Engineer: The target is a HEAT repeat protein from Methanoregulaceae, and the site lies on its helices. The binder is an 84-residue minibinder.

Target: MTGTRAGADSVGAIVKDLYSHDWSTRQAAVQRIGSIGSPDDLSALFSLLRREKWYIREAAAAGIRVLSSPAVIPVLRAVMRDGDDILRNAATCALGNMRSREAEAILEKAADDPDCRVRKNARVSLQRIRAPLP

Starting binder: SNKEELKELSDRLKKEIVKLMDEDTEESRQGYYEERDKFLKKFGLEEEFKGFGDKEAAYLFYEYLHKLDADPEFLKKFEERLNQ

Analyst: The modelled site includes target Trp23, Arg26, Gln27, Trp54, Tyr55, Glu58 and Arg65, met by binder helices 1 and 4. Every structure here is computed, and every outcome comes from comparing predicted interfaces, not from measurement.

Engineer: Binder loop residue Gly51 grazes target Lys120. Is binding diminished in the p.Gly51Asn mutant?

Analyst: No, predicted binding is about the same. Asparagine also only brushes that lysine, which suggests a peripheral position. The starting design remains the baseline, our best so far.

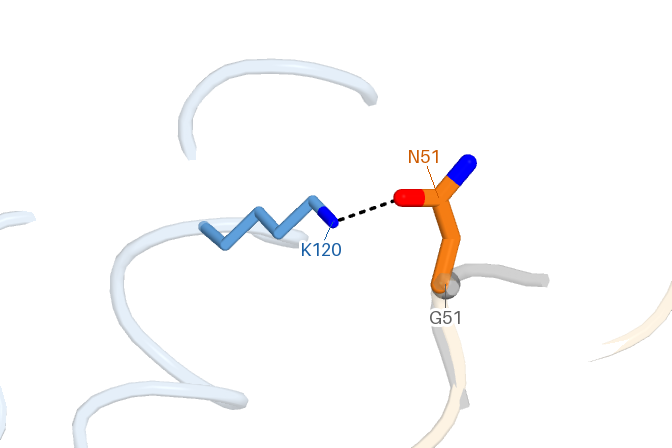
The p.Gly51Asn swap near target Lys120, with the old side chain gray, the new one orange and the target blue. Each close-up shows one of several predicted models, with close polar atoms joined by dashes; the discussion ignores those that don't recur across predictions.

Engineer: Binder Lys55 and Ala70, in helix 4, rest against target Trp54 and Trp23, respectively. Is binding preserved in p.Lys55Tyr/p.Ala70Gln?

Analyst: No, it's predicted to fall sharply, with no reliable placement of the binder. Either bulkier side chain might crowd its tryptophan. The baseline stays.

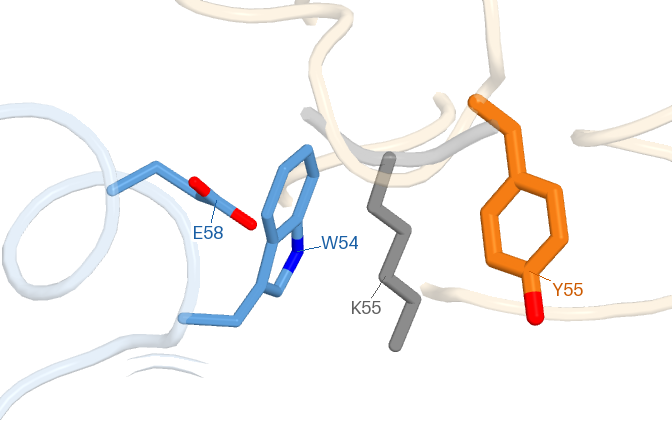
The p.Lys55Tyr swap overlaid on the earlier pose, with target Trp54 and Glu58.

Engineer: Binder Glu63, in helix 4, hydrogen-bonds to target Trp23 and Gln27 and forms a salt bridge with target Arg26. Does p.Glu63Lys strengthen binding?

Analyst: No, modelled binding gets far weaker, and no convincing complex emerges. Lysine probably turns attraction to the arginine into repulsion, and its side chain cannot accept hydrogen bonds. The swap is dropped.

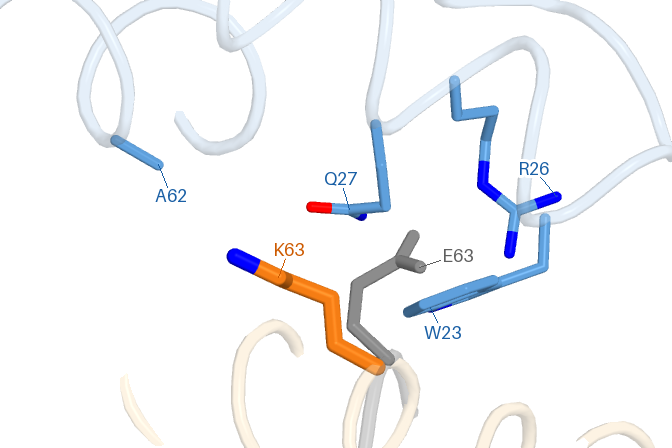
The p.Glu63Lys swap overlaid on the earlier pose, with target Trp23, Arg26 and Gln27.

Engineer: Binder Glu56, in helix 4, pairs with target Arg65 and Arg117 while lying against the like-charged target Glu58. What is expected of p.Glu56Lys/p.Ala70Arg, which also replaces the alanine on target Trp23?

Analyst: Probably greatly diminished binding, so neither swap is kept. The binder's position becomes uncertain. Lysine may repel the target's arginines, though added bulk at binder position 70 could also matter.

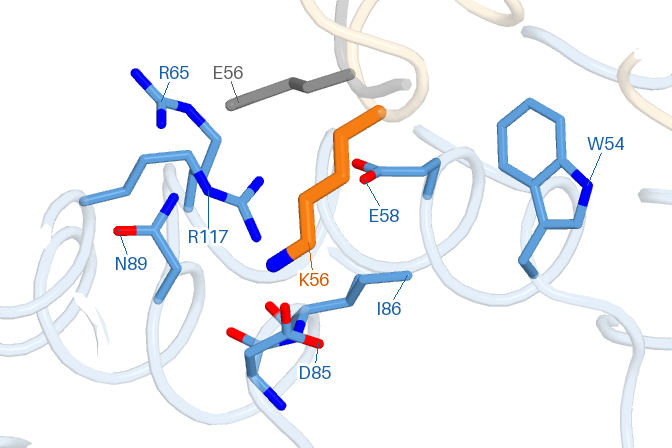
The p.Glu56Lys swap overlaid on the earlier pose, with target residues including Glu58, Arg65 and Arg117.

Engineer: At those same positions, is binding diminished in p.Glu56Ile/p.Ala70Val?

Analyst: Yes, severely in the prediction, again without a dependable pose. Isoleucine cannot form salt bridges, so losing the acid may be enough, but branched valine could also fit poorly against target Trp23. The baseline holds.

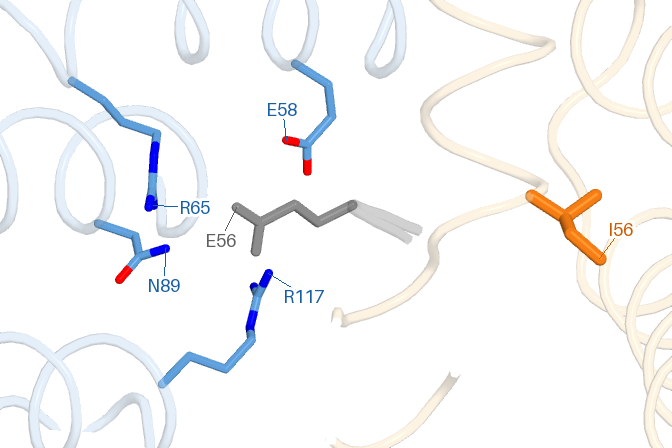
The p.Glu56Ile swap overlaid on the earlier pose, with target Glu58, Arg65, Asn89 and Arg117.

Engineer: Binder Phe52, in a loop, and Lys77, in helix 5, make no lasting target contact. Is binding preserved in p.Phe52Leu/p.Lys77Glu?

Analyst: Preserved and improved, the prediction says. Neither new residue steadily engages the target, so contacts don't explain the gain. This mutant becomes the baseline.

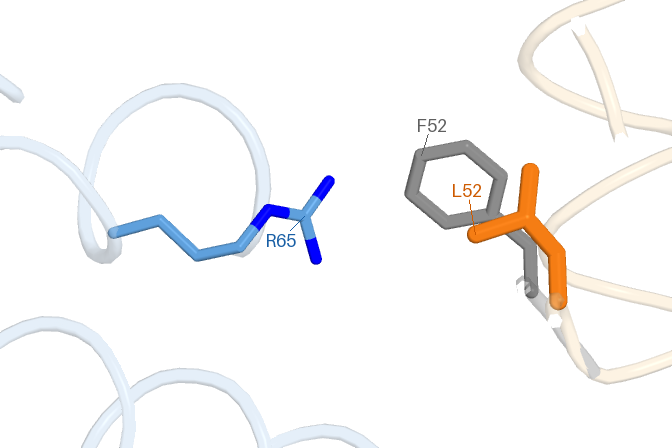
The p.Phe52Leu swap, with target Arg65.

Engineer: Does p.Glu63Lys/p.Ala70Ile strengthen binding? It replaces the acid paired with target Arg26 and the alanine on target Trp23.

Analyst: No, computed binding gets much weaker, and the binder has no clear placement. Charge reversal was damaging alone, so it probably suffices here, leaving isoleucine's effect unknown. Both swaps are discarded.

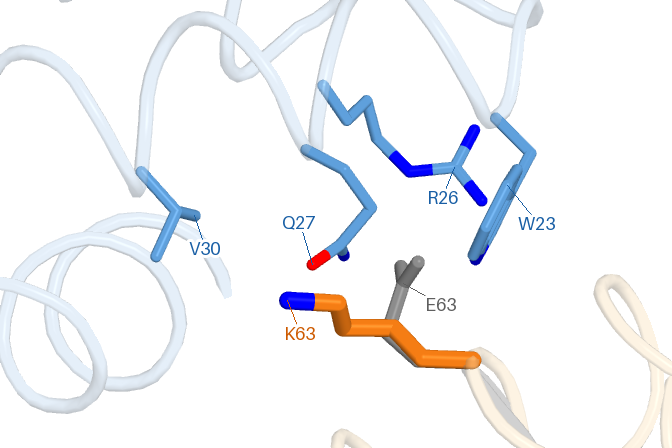
The p.Glu63Lys swap overlaid on the earlier pose, with target Trp23, Arg26, Gln27 and Val30.

Engineer: Binder Leu20, in helix 1, leans on target Trp54. What is the expected outcome of p.Leu20Lys?

Analyst: Probably much poorer binding, with no trustworthy bound arrangement. A nonpolar side chain likely suits the indole ring, whereas burying a charge there is costly. Leucine stays.

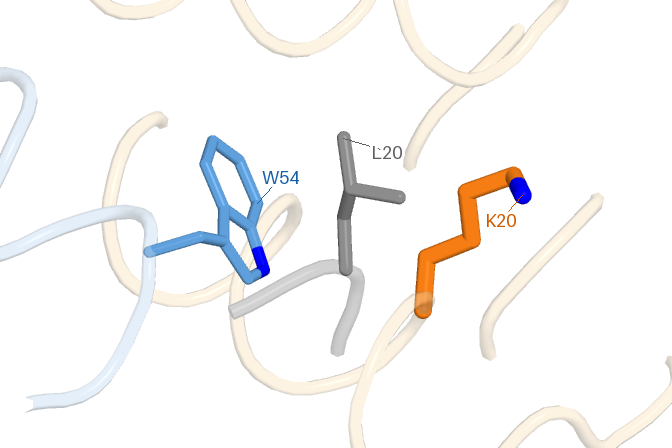
The p.Leu20Lys swap beside target Trp54.

Engineer: Is binding diminished in p.Leu20Glu/p.Glu63Asp, which changes that leucine and shortens the acid facing target Arg26?

Analyst: Yes, the predicted loss is large, and the pose is unresolved. Charge of either sign may be unwelcome beside target Trp54, but the shorter acid could share the blame. Neither swap is kept.

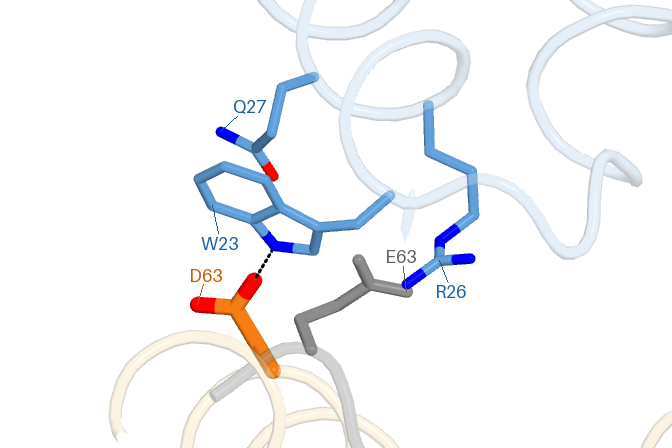
The p.Glu63Asp swap, with target Trp23, Arg26 and Gln27.

Engineer: Binder Lys55 lies against target Trp54. Is binding preserved in p.Lys55His?

Analyst: Preserved and improved, as modelled. Histidine keeps that contact and also meets target Glu58, which binder Glu56 stops pressing against. A compact ring may fit here better than flexible lysine or larger tyrosine, though tyrosine never appears alone. The swap joins the baseline.

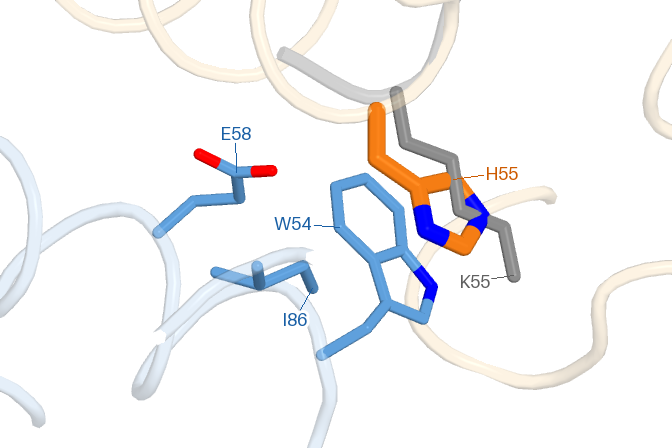
The p.Lys55His swap, with target Trp54, Glu58 and Ile86.

Engineer: Binder Lys42, in helix 2, has no persistent target contact. Does p.Lys42Arg strengthen binding?

Analyst: No, predicted binding stays about the same. Arginine keeps the charge and finds no steady partner either, which probably explains it. The baseline is unchanged.

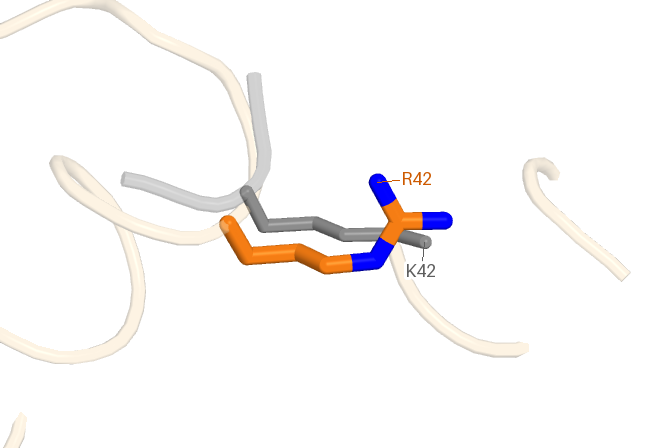
The p.Lys42Arg swap, with no target residue near enough to draw.

Engineer: In helix 4, binder Phe61 has no regular target partner, while Glu63 holds target Trp23, Arg26 and Gln27. What is expected of p.Phe61Leu/p.Glu63Asp?

Analyst: Probably greatly diminished binding, so the baseline stands. Leucine stays off the target. Aspartate keeps the salt bridge and hydrogen bonds, except the backbone one to target Trp23. Binder Leu20 also loses a backbone hydrogen bond to target Trp54, and binder His55 comes off target Glu58. The shorter acid may pull the interface out of register.

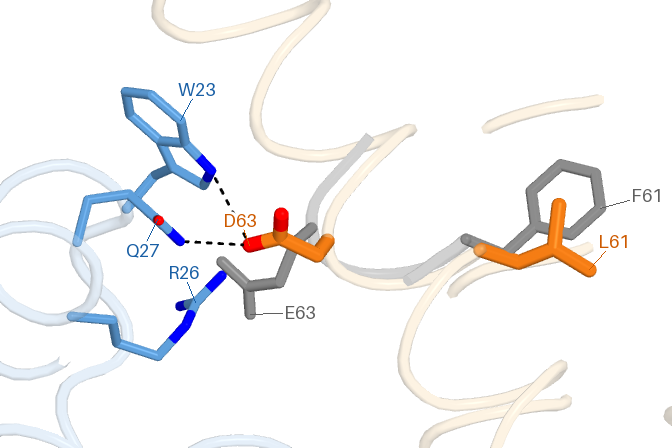
The p.Phe61Leu/p.Glu63Asp swaps, with target Trp23, Arg26 and Gln27.

Engineer: Binder loop residue Glu23, like Phe61, lacks a steady target contact. Is binding diminished in p.Glu23Asp/p.Phe61Leu?

Analyst: No, it is predicted to be enhanced, and both swaps enter the baseline. Neither new residue settles on the target, and binder Leu20 loses its backbone bond to target Trp54, so contacts leave the gain unexplained. Since binder Leu61 is tolerated here, Asp63 is the likelier cause of the previous loss.

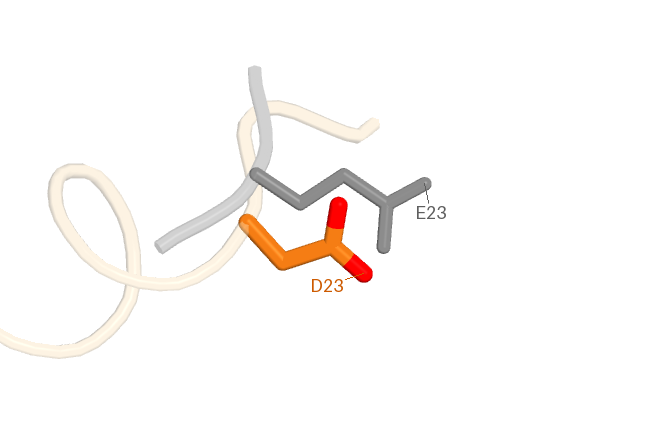
The p.Glu23Asp swap, with no target residue near enough to draw.

Engineer: In helix 4, binder Tyr62 skims target Arg26, and binder His66 sits against target Trp23. Is binding preserved in p.Tyr62Glu/p.His66Phe?

Analyst: No, computed binding is heavily reduced, with no credible pose. An acid near arginine and a phenyl ring near tryptophan sound compatible, so the original shapes may matter, but the effects can't be separated. Both swaps are dropped.

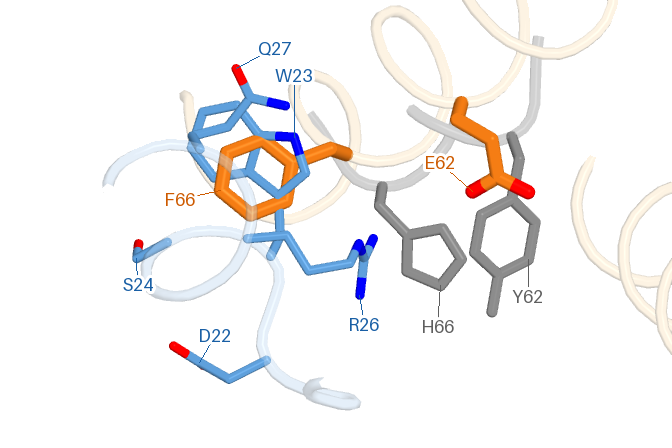
The p.Tyr62Glu/p.His66Phe swaps overlaid on the earlier pose, with target residues including Trp23 and Arg26.

Engineer: Binder Lys67, in helix 4, lies along target Trp23, which binder Glu63 also bonds to. Does p.Glu63Asp/p.Lys67Arg strengthen binding?

Analyst: No, predicted binding gets weaker, so the baseline remains. Arginine still contacts the tryptophan, while aspartate keeps its polar partners but again lacks the backbone bond to target Trp23. That points to the acid's reach, although no mutant isolates it.

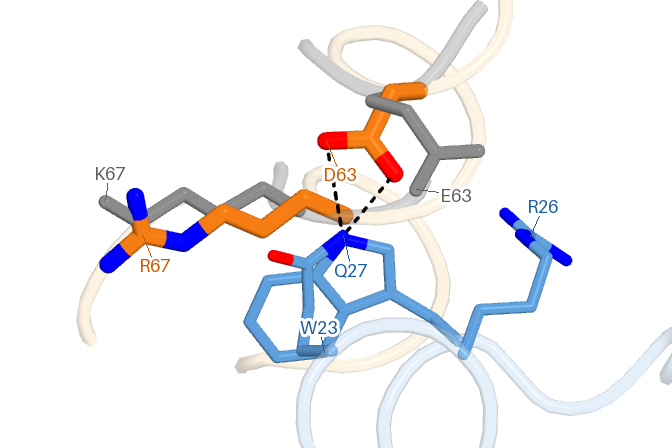
The p.Glu63Asp/p.Lys67Arg swaps, with target Trp23, Arg26 and Gln27.

Engineer: Also in helix 4, binder Ala58 just reaches target Trp54, and binder Tyr59 covers target Glu58 and Ala59. What is expected of p.Ala58Asp/p.Tyr59Leu?

Analyst: Probably far weaker binding, and the complex is poorly defined. Leucine may cover less surface than tyrosine, or aspartate may bury a charge near the tryptophan. Neither is carried forward.

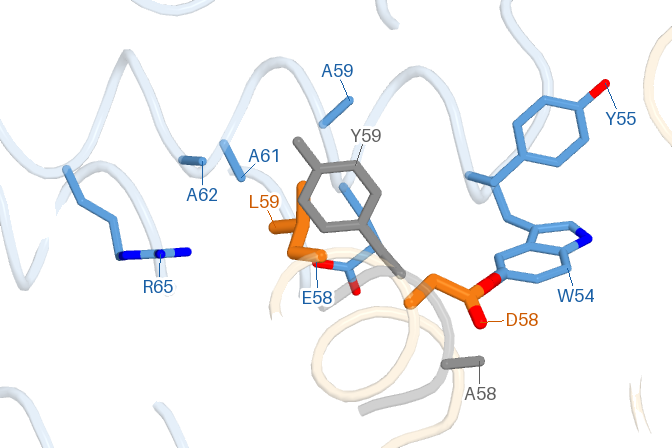
The p.Ala58Asp/p.Tyr59Leu swaps, with target residues including Trp54, Glu58 and Ala59.

Engineer: Which design is best overall?

Analyst: The one carrying p.Glu23Asp/p.Phe52Leu/p.Lys55His/p.Phe61Leu/p.Lys77Glu. Its predicted binding is far better than the start's, and its interface is modelled with confidence.

Final binder: SNKEELKELSDRLKKEIVKLMDDDTEESRQGYYEERDKFLKKFGLEEEFKGLGDHEAAYLLYEYLHKLDADPEFLKEFEERLNQ

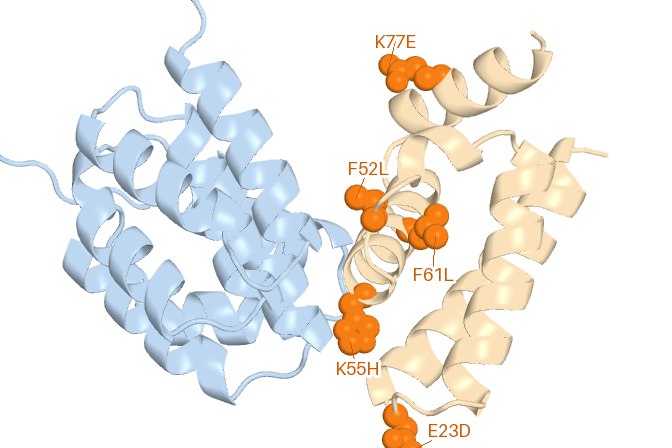
The final complex, with the target pale blue, the binder pale orange and side chains that differ from the start as orange spheres.

Engineer: What does this target want from a binder?

Analyst: The predictions favor covered tryptophans and acids facing arginines. Around target Trp54, that means nonpolar binder Leu20 and Met21, the latter also touching target Tyr55, plus the compact ring of binder His55. Binder Tyr59 spreads its aromatic ring over target Glu58 and Ala59, while binder His66, Lys67 and small Ala70 surround target Trp23. Binder Glu63 supplies the charge and reach for target Trp23, Arg26 and Gln27, and binder Glu56 pairs with target Arg65.

They most clearly disfavor lysine at binder positions 20 and 63. Paired swaps also argue, less directly, against shortening binder Glu63, removing the acid at 56, enlarging Ala70, adding acids at 20, 58 or 62, or replacing the rings at 59 and 66.